Interviewer: How does a binder grip helices where leucines and methionines lie among acidic side chains? That is the problem posed by this site on an MmcQ-like protein from Actinomycetes.

The target: MTPEELKAACLDHHGAVEDFPFAPEVSVFKVAGKVFAITRLDEHPLAVSLKSDPDLAANLRAAHAAIRPGYHLNKRHWNTVTIDGSLGEEMVLDMIEDSYDLVVKSLTRAQRAALGG

The starting nanobody: QVQLVESGGGLVQAGGSLRLSCAASRRFLRRKVVAWFRQAPGKEREFVAKIYWSYNVITYGDSVKGRFTISRDNAEYLVYLQMDSLKPEDTAVYYCAAGSRLRGGFSAEDYDYWGQGTQVTVSS

Folding the sequences together gives this model.
């Protein structure tokens, strides 16, 4: 998975936008103002920080060397996933989808209405 | 229309083995946690094991650790429950279930899709 493919995968979700709140090299992907993915697209190796259910997050780290607790993030929900070829591309796409869906699930009624519903 | 189909139940003597199968489409299973639950007469459904298909992340209930093995078959799009060292206490209807990866996956309420169940009877 290339940096361009990772960016496209994050944006291929309803209402997803890219933002640069910290620095131009730090891509923050948001839905309804809430963060679901963070990456440095020019970083080697390529990595992305994503949310999951806390039990799944812990088990993902235990099962896959490429997956580590999120740096400077709530470690209970956030993992950093290294895109080093050890994880299938389909698995990474599913992890992005899960992160997006968790954020959408957490939205208030007003936030969901603003999203276009 | 999604349908989960269990098979492989039957009568087996204590100490024996049995393998259950759960089938659904690959597109459906890929996005799910798939679990086995069991229900003995007069009891609540008990969590047995779960697998996150895409992630190959596996968890077992305490009562079956070391005796049961959950696995998947990517070619046939099946989830298996291999049950070894069976005891009379393992007698139950076994259900395949599928649910969202966004929930904990330990309670029956976490699962939206259920098979019809298959009877496993372990005689002494």
């Amino acid at each position: 998975m290339t940096p361009e493919e990772l960016k496209a995968a994050c944006l291929d979700h309803h209402g997803a936008v890219e933002d640069f709140p910290f620095a131009p090299e730090v891509s923050v992907f948001k839905v309804a103002g809430k963060v679901f993915a963070i990456t440095r697209l020019d970083e080697h190796p390529l990595a992305v920080s994503l949310k999951s259910d806390p039990d799944l997050a812990a088990n993902l780290r235990a099962a896959h060397a490429a997956i580590r607790p999120g740096y400077h993030l709530n470690k209970r929900h956030w993992n950093t996933v290294t895109i080093d070829g050890s994880l299938g591309e389909e698995m990474v796409l599913d992890m992005i989808e899960d992160s997006y869906d968790l954020v959408v699930k957490s939205l208030t009624r007003a936030q969901r209405a603003a999203l276009g519903g | 229309q999604v349908q989960l189909v269990e098979s492989g139940g039957g009568l087996v003597q204590a100490g024996g083995s049995l393998r259950l199968s759960c089938a659904a489409s690959r597109r459906f299973l890929r996005r799910k946690v798939v679990a086995w639950f069991r229900q003995a007469p007069g009891k609540e459904r008990e969590f047995v094991a779960k697998i996150y298909w895409s992630y190959n992340v596996i968890t077992y209930g305490d009562s079956v650790k070391g005796r049961f093995t959950i696995s998947r078959d990517n070619a046939e799009y099946l989830v298996y429950l291999q049950m070894d060292s069976l005891k009379p206490e393992d007698t139950a209807v076994y259900y395949c279930a599928a649910g969202s990866r966004l929930r904990g996956g330990f309670s029956a309420e976490d699962y939206d899709y259920w098979g019809q169940g298959t009877q496993v009877t372990v005689s002494s």

Designer: It has to cover greasy surface without leaving buried charges unpartnered. Every structure and outcome here is predicted rather than measured. Numbering runs sequentially along each chain, not by an antibody scheme.

Interviewer: What does F106→Y do in the binder's CDR3?

Designer: It comes out ahead in the prediction and becomes the current lead. Phenylalanine rests against target D55; tyrosine keeps that contact and adds a hydrogen bond. Its hydroxyl probably suits the aspartate better than a bare ring does.

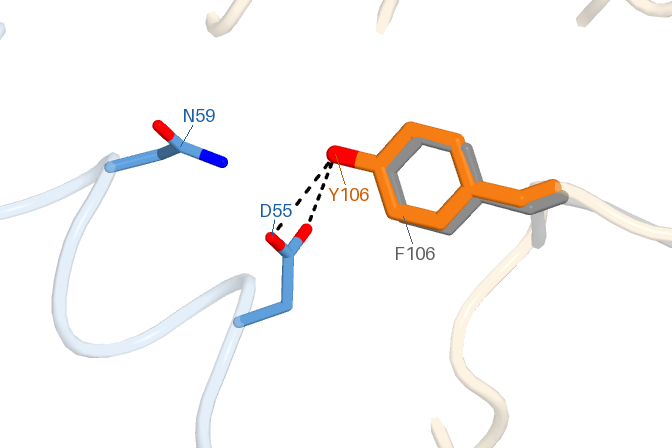
F106→Y beside target D55 and N59, with the old side chain gray, the new one orange and target residues blue. Dashes in these pictures mark polar contacts in a single prediction; the text goes by what most predictions agree on, which may be fewer bonds.

Interviewer: And Y55→F/L102→I/R103→Y?

Designer: That comes out far behind, with no reliable placement on the target. In the lead, binder Y55 in CDR2 nestles against target L56, L60, M91 and M95 while hydrogen bonding to D98 and the backbone of D94 and M95. Losing its hydroxyl is a plausible cause, but the CDR3 substitutions could also contribute.

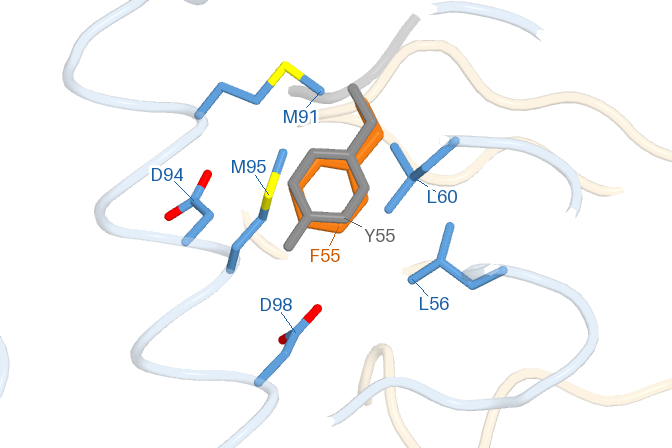
Y55→F with target L56, L60, M91, D94, M95 and D98.

Interviewer: How about Y52→F/L102→V/Y106→N?

Designer: The prediction puts it behind. Binder F52 still meets target L56, but the shorter V102 loses target D101. Binder N106 lets go of target D55, and binder K50 loses its salt bridge there too. Thinner coverage may explain the drop.

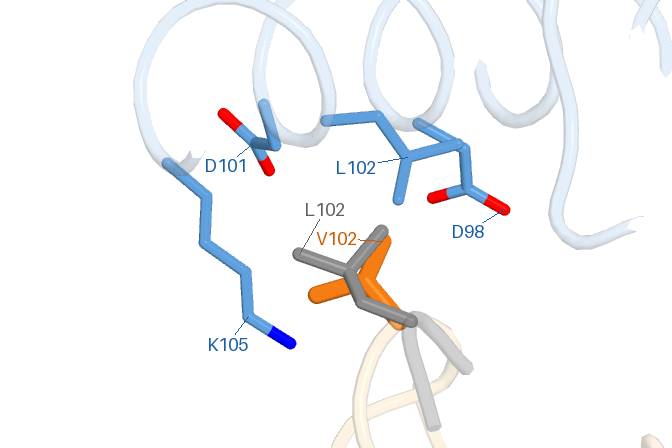
Binder L102→V with target D98, D101, L102 and K105.

Interviewer: What comes of R31→K/K50→H/V57→L?

Designer: It comes out behind. In CDR1, K31 pairs with target D94 as well as E97. In CDR2, however, H50 gives up the salt bridge to target D55, L57 loses target L56, and Y55 loses its hydrogen bonds involving backbone. Those losses probably outweigh the gain.

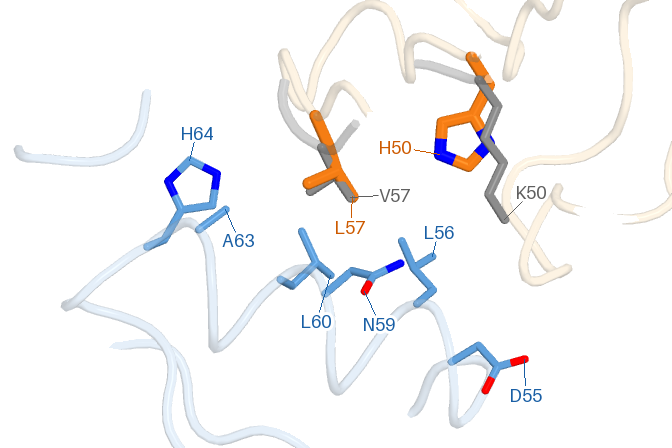
V57→L and K50→H with target D55, L56, N59 and L60.

Interviewer: And V57→I alone?

Designer: It falls behind in the prediction. Isoleucine keeps target N59 and L60 but loses L56, and binder Y55 loses its backbone hydrogen bond to target H64. The extra bulk seems to fit less well in this version of CDR2.

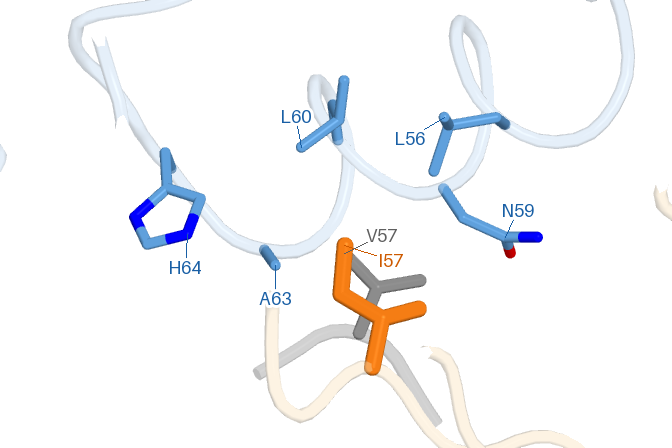
V57→I with target L56, N59, L60 and H64.

Interviewer: What happens with R30→I/Y55→K/R101→H?

Designer: It comes out far behind and docks differently. Binder R30's salt bridges to target E90 and D94 vanish, K55 finds no lasting contact, and H101 holds only target D94, where arginine pairs with both D94 and D98. Removing the ring and both arginines probably undoes the original fit.

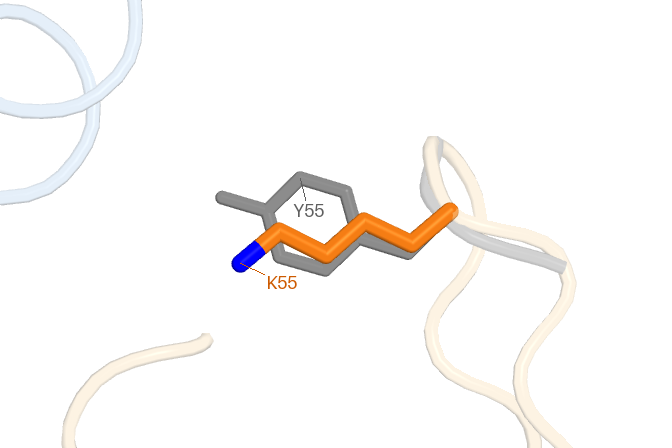
Y55→K, with the old binder laid onto the new pose and no target residue near enough to draw.

Interviewer: What does T59→Y do in CDR2?

Designer: It comes out level, so the lead stands. Threonine only grazes target N59, whereas tyrosine lies against D55 and N59 and hydrogen bonds to both. Losses may offset that: binder K50's salt bridge and Y106's packing at target D55, and binder L102's contact with target D98.

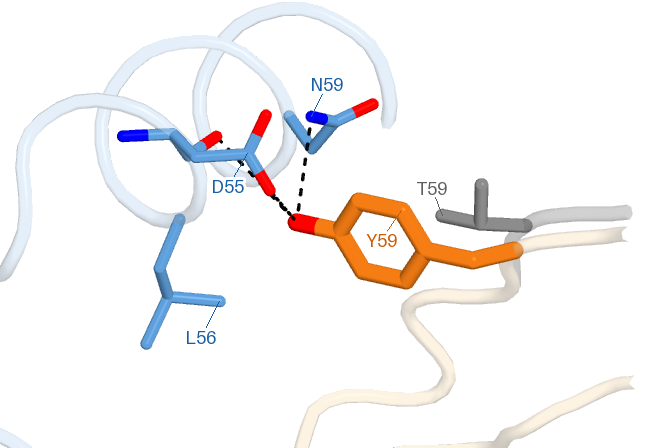
T59→Y with target D55, L56 and N59.

Interviewer: What about W53→F/V57→I/T59→Y?

Designer: This round comes out ahead, and all three substitutions enter the current lead. Binder Y59 bonds to target D55 and N59, I57 keeps target L56 this time, and binder R101 adds a salt bridge to target E97, though binder K50 loses its own. Neither V57→I nor T59→Y helps alone, so W53→F or the combination presumably matters. Position 53 has no stable target contact, leaving the mechanism unclear.

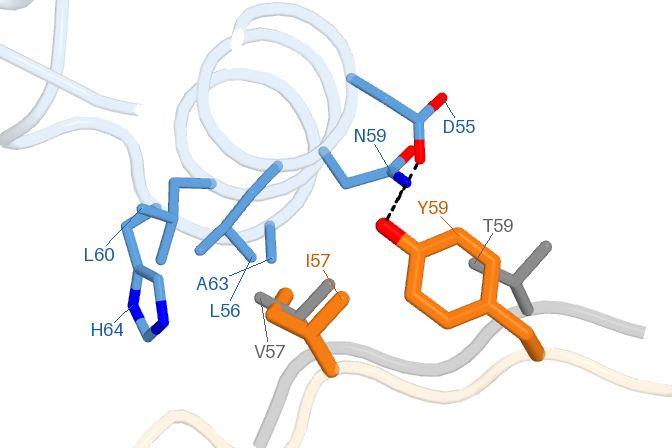
V57→I and T59→Y with target D55, L56, N59 and L60.

Interviewer: And I57→V/Y59→T/G105→Y?

Designer: It lands far behind in the prediction. Binder V57 retains only target N59, T59 loses the tyrosine's hydrogen bonds, and Y105 gains no firm contact. Replacing a flexible glycine might also strain CDR3.

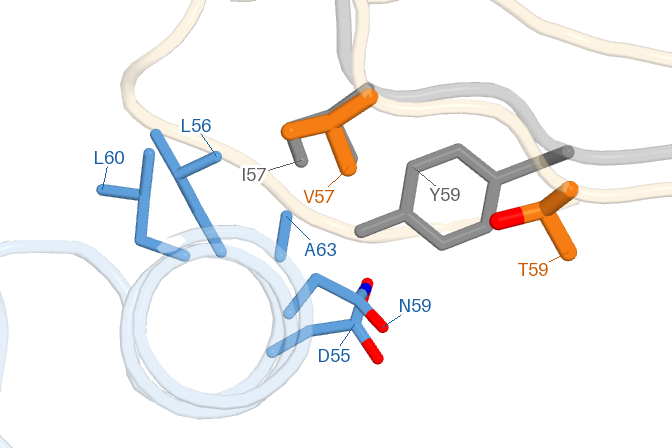
I57→V and Y59→T with target D55, L56, N59 and L60.

Interviewer: How does I57→V/R101→P/L102→R fare?

Designer: It comes out far behind. Binder V57 keeps the same partners, so suspicion falls on CDR3. Proline forfeits the salt bridges to target D94, E97 and D98, and binder R102 merely brushes the surface, whereas leucine sits against target D101 and L102.

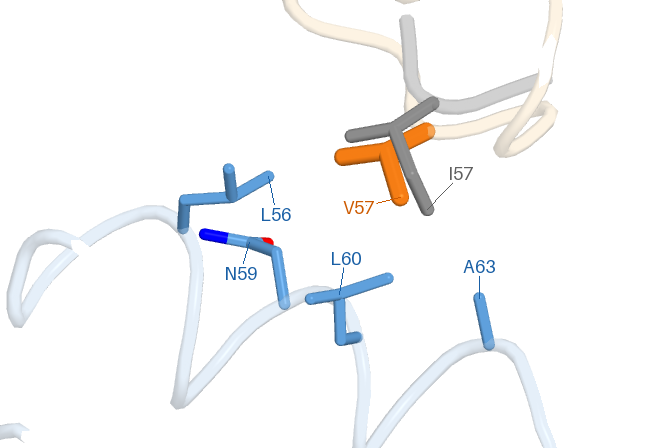
I57→V with target L56, N59, L60 and A63.

Interviewer: And I57→L/R101→K/L102→Q?

Designer: The prediction leaves it far behind. Binder L57 hardly reaches the target, and Q102 trades contact with target D101 for a bond to D98's backbone. Binder K101 pairs only with target D98, suggesting that arginine's broad head spans these acids better.

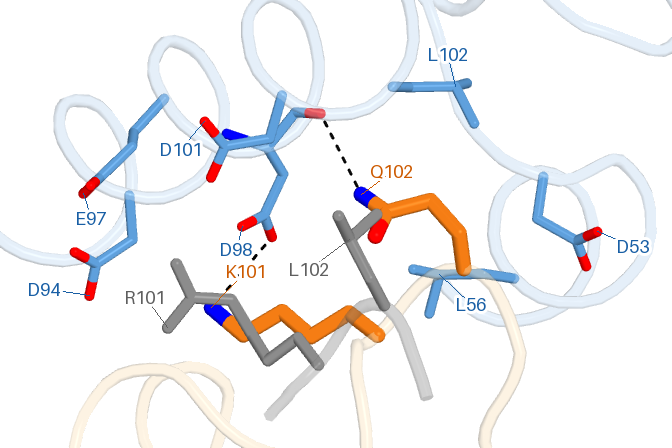
R101→K and L102→Q with target D94, E97, D98, D101 and L102.

Interviewer: What about R27→G/R30→L/Y55→K?

Designer: It comes out behind, in a different orientation. None of the new residues holds the target. The replaced CDR1 arginines take their salt bridges to target E90 and D94 with them, and lysine probably suits the tyrosine's greasy surroundings poorly.

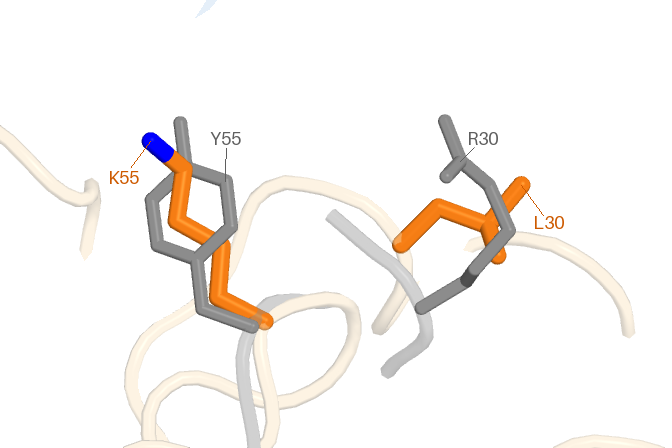
Y55→K and R30→L, with the old binder laid onto the new pose and no target residue near enough to draw.

Interviewer: What does I57→V/I58→P/S100→H bring?

Designer: It comes out ahead and becomes the current lead. Binder V57 keeps its partners, P58 has no stable contact, and H100 only skims target D101. Yet binder Y55 regains its bond to target H64, and binder L102 again meets target D98. The benefit may be indirect, through loop shape.

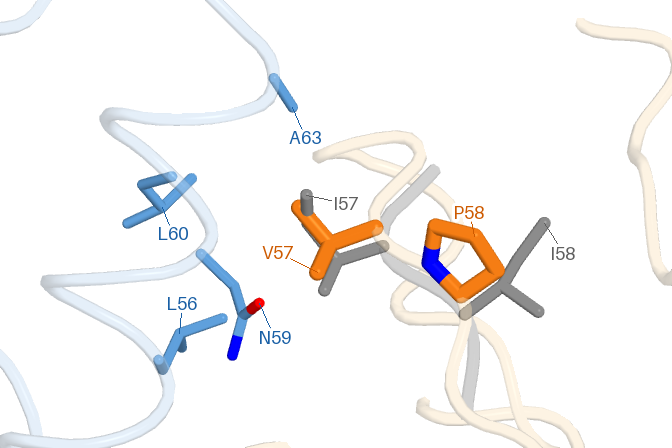
I57→V and I58→P with target L56, N59, L60 and A63.

Interviewer: And Y55→R/V57→T/Y59→R?

Designer: That falls far behind in the prediction, without a dependable docking arrangement. CDR2 loses two rings and a nonpolar side chain, and added positive charge apparently cannot compensate.

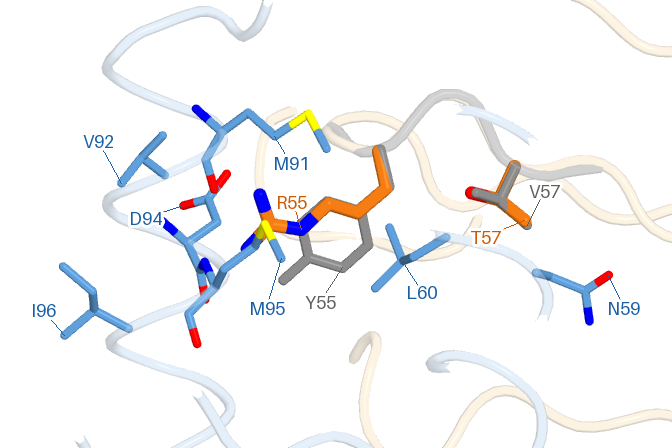
Y55→R and V57→T, laid onto the earlier design's pose, with target N59, L60, M91, D94 and M95.

Interviewer: How about R30→P/R31→K/L102→P?

Designer: It comes out far behind. Binder P30 touches target E90 but cannot form salt bridges, K31 keeps target E97 but loses D94, and P102 disengages. Binder R27 and R101 also lose charge pairings, perhaps because the prolines distort both loops.

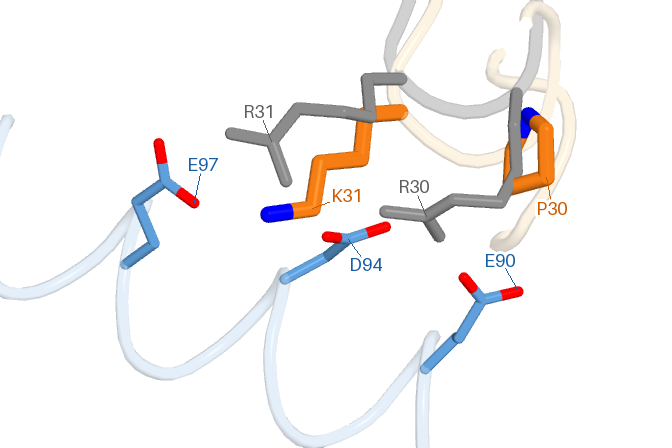
R30→P and R31→K with target E90, D94 and E97.

Interviewer: Which design is best overall?

Designer: The one carrying W53→F/I58→P/T59→Y/S100→H/F106→Y, which comes out far ahead of the start with a confidently predicted interface.

Its sequence: QVQLVESGGGLVQAGGSLRLSCAASRRFLRRKVVAWFRQAPGKEREFVAKIYFSYNVPYYGDSVKGRFTISRDNAEYLVYLQMDSLKPEDTAVYYCAAGHRLRGGYSAEDYDYWGQGTQVTVSS

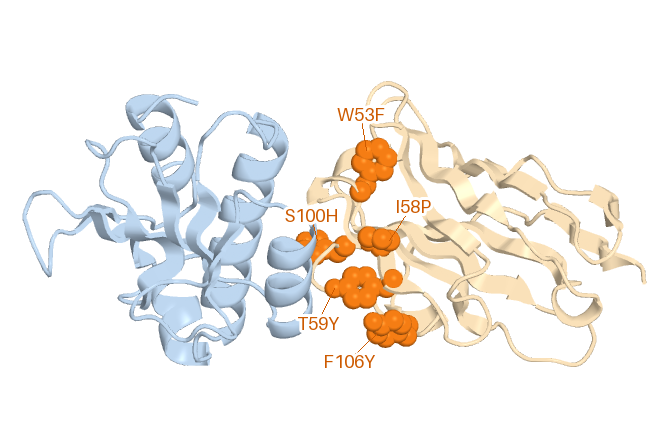
The final complex, with the target pale blue, the binder pale orange and side chains that differ from the start as orange spheres.

Interviewer: So what does this target want from a binder?

Designer: The predictions favor tyrosine at binder position 55, covering target L56, L60, M91 and M95 while hydrogen bonding nearby. Beside it, they favor valine at 57, or isoleucine in some contexts, and tyrosine at 59 in combination with other changes. Binder arginines at 27, 30, 31 and 101 between them meet target E90, D94, E97 and D98, and leucine at binder position 102 extends the packing. Tyrosine comes out ahead of phenylalanine at 106, though it is not among the final main contacts. Designs that replace binder Y55, R30, R101 or L102 all come out behind, albeit always alongside other substitutions, so the predictions argue against putting charge in place of packing or proline in place of those contact residues.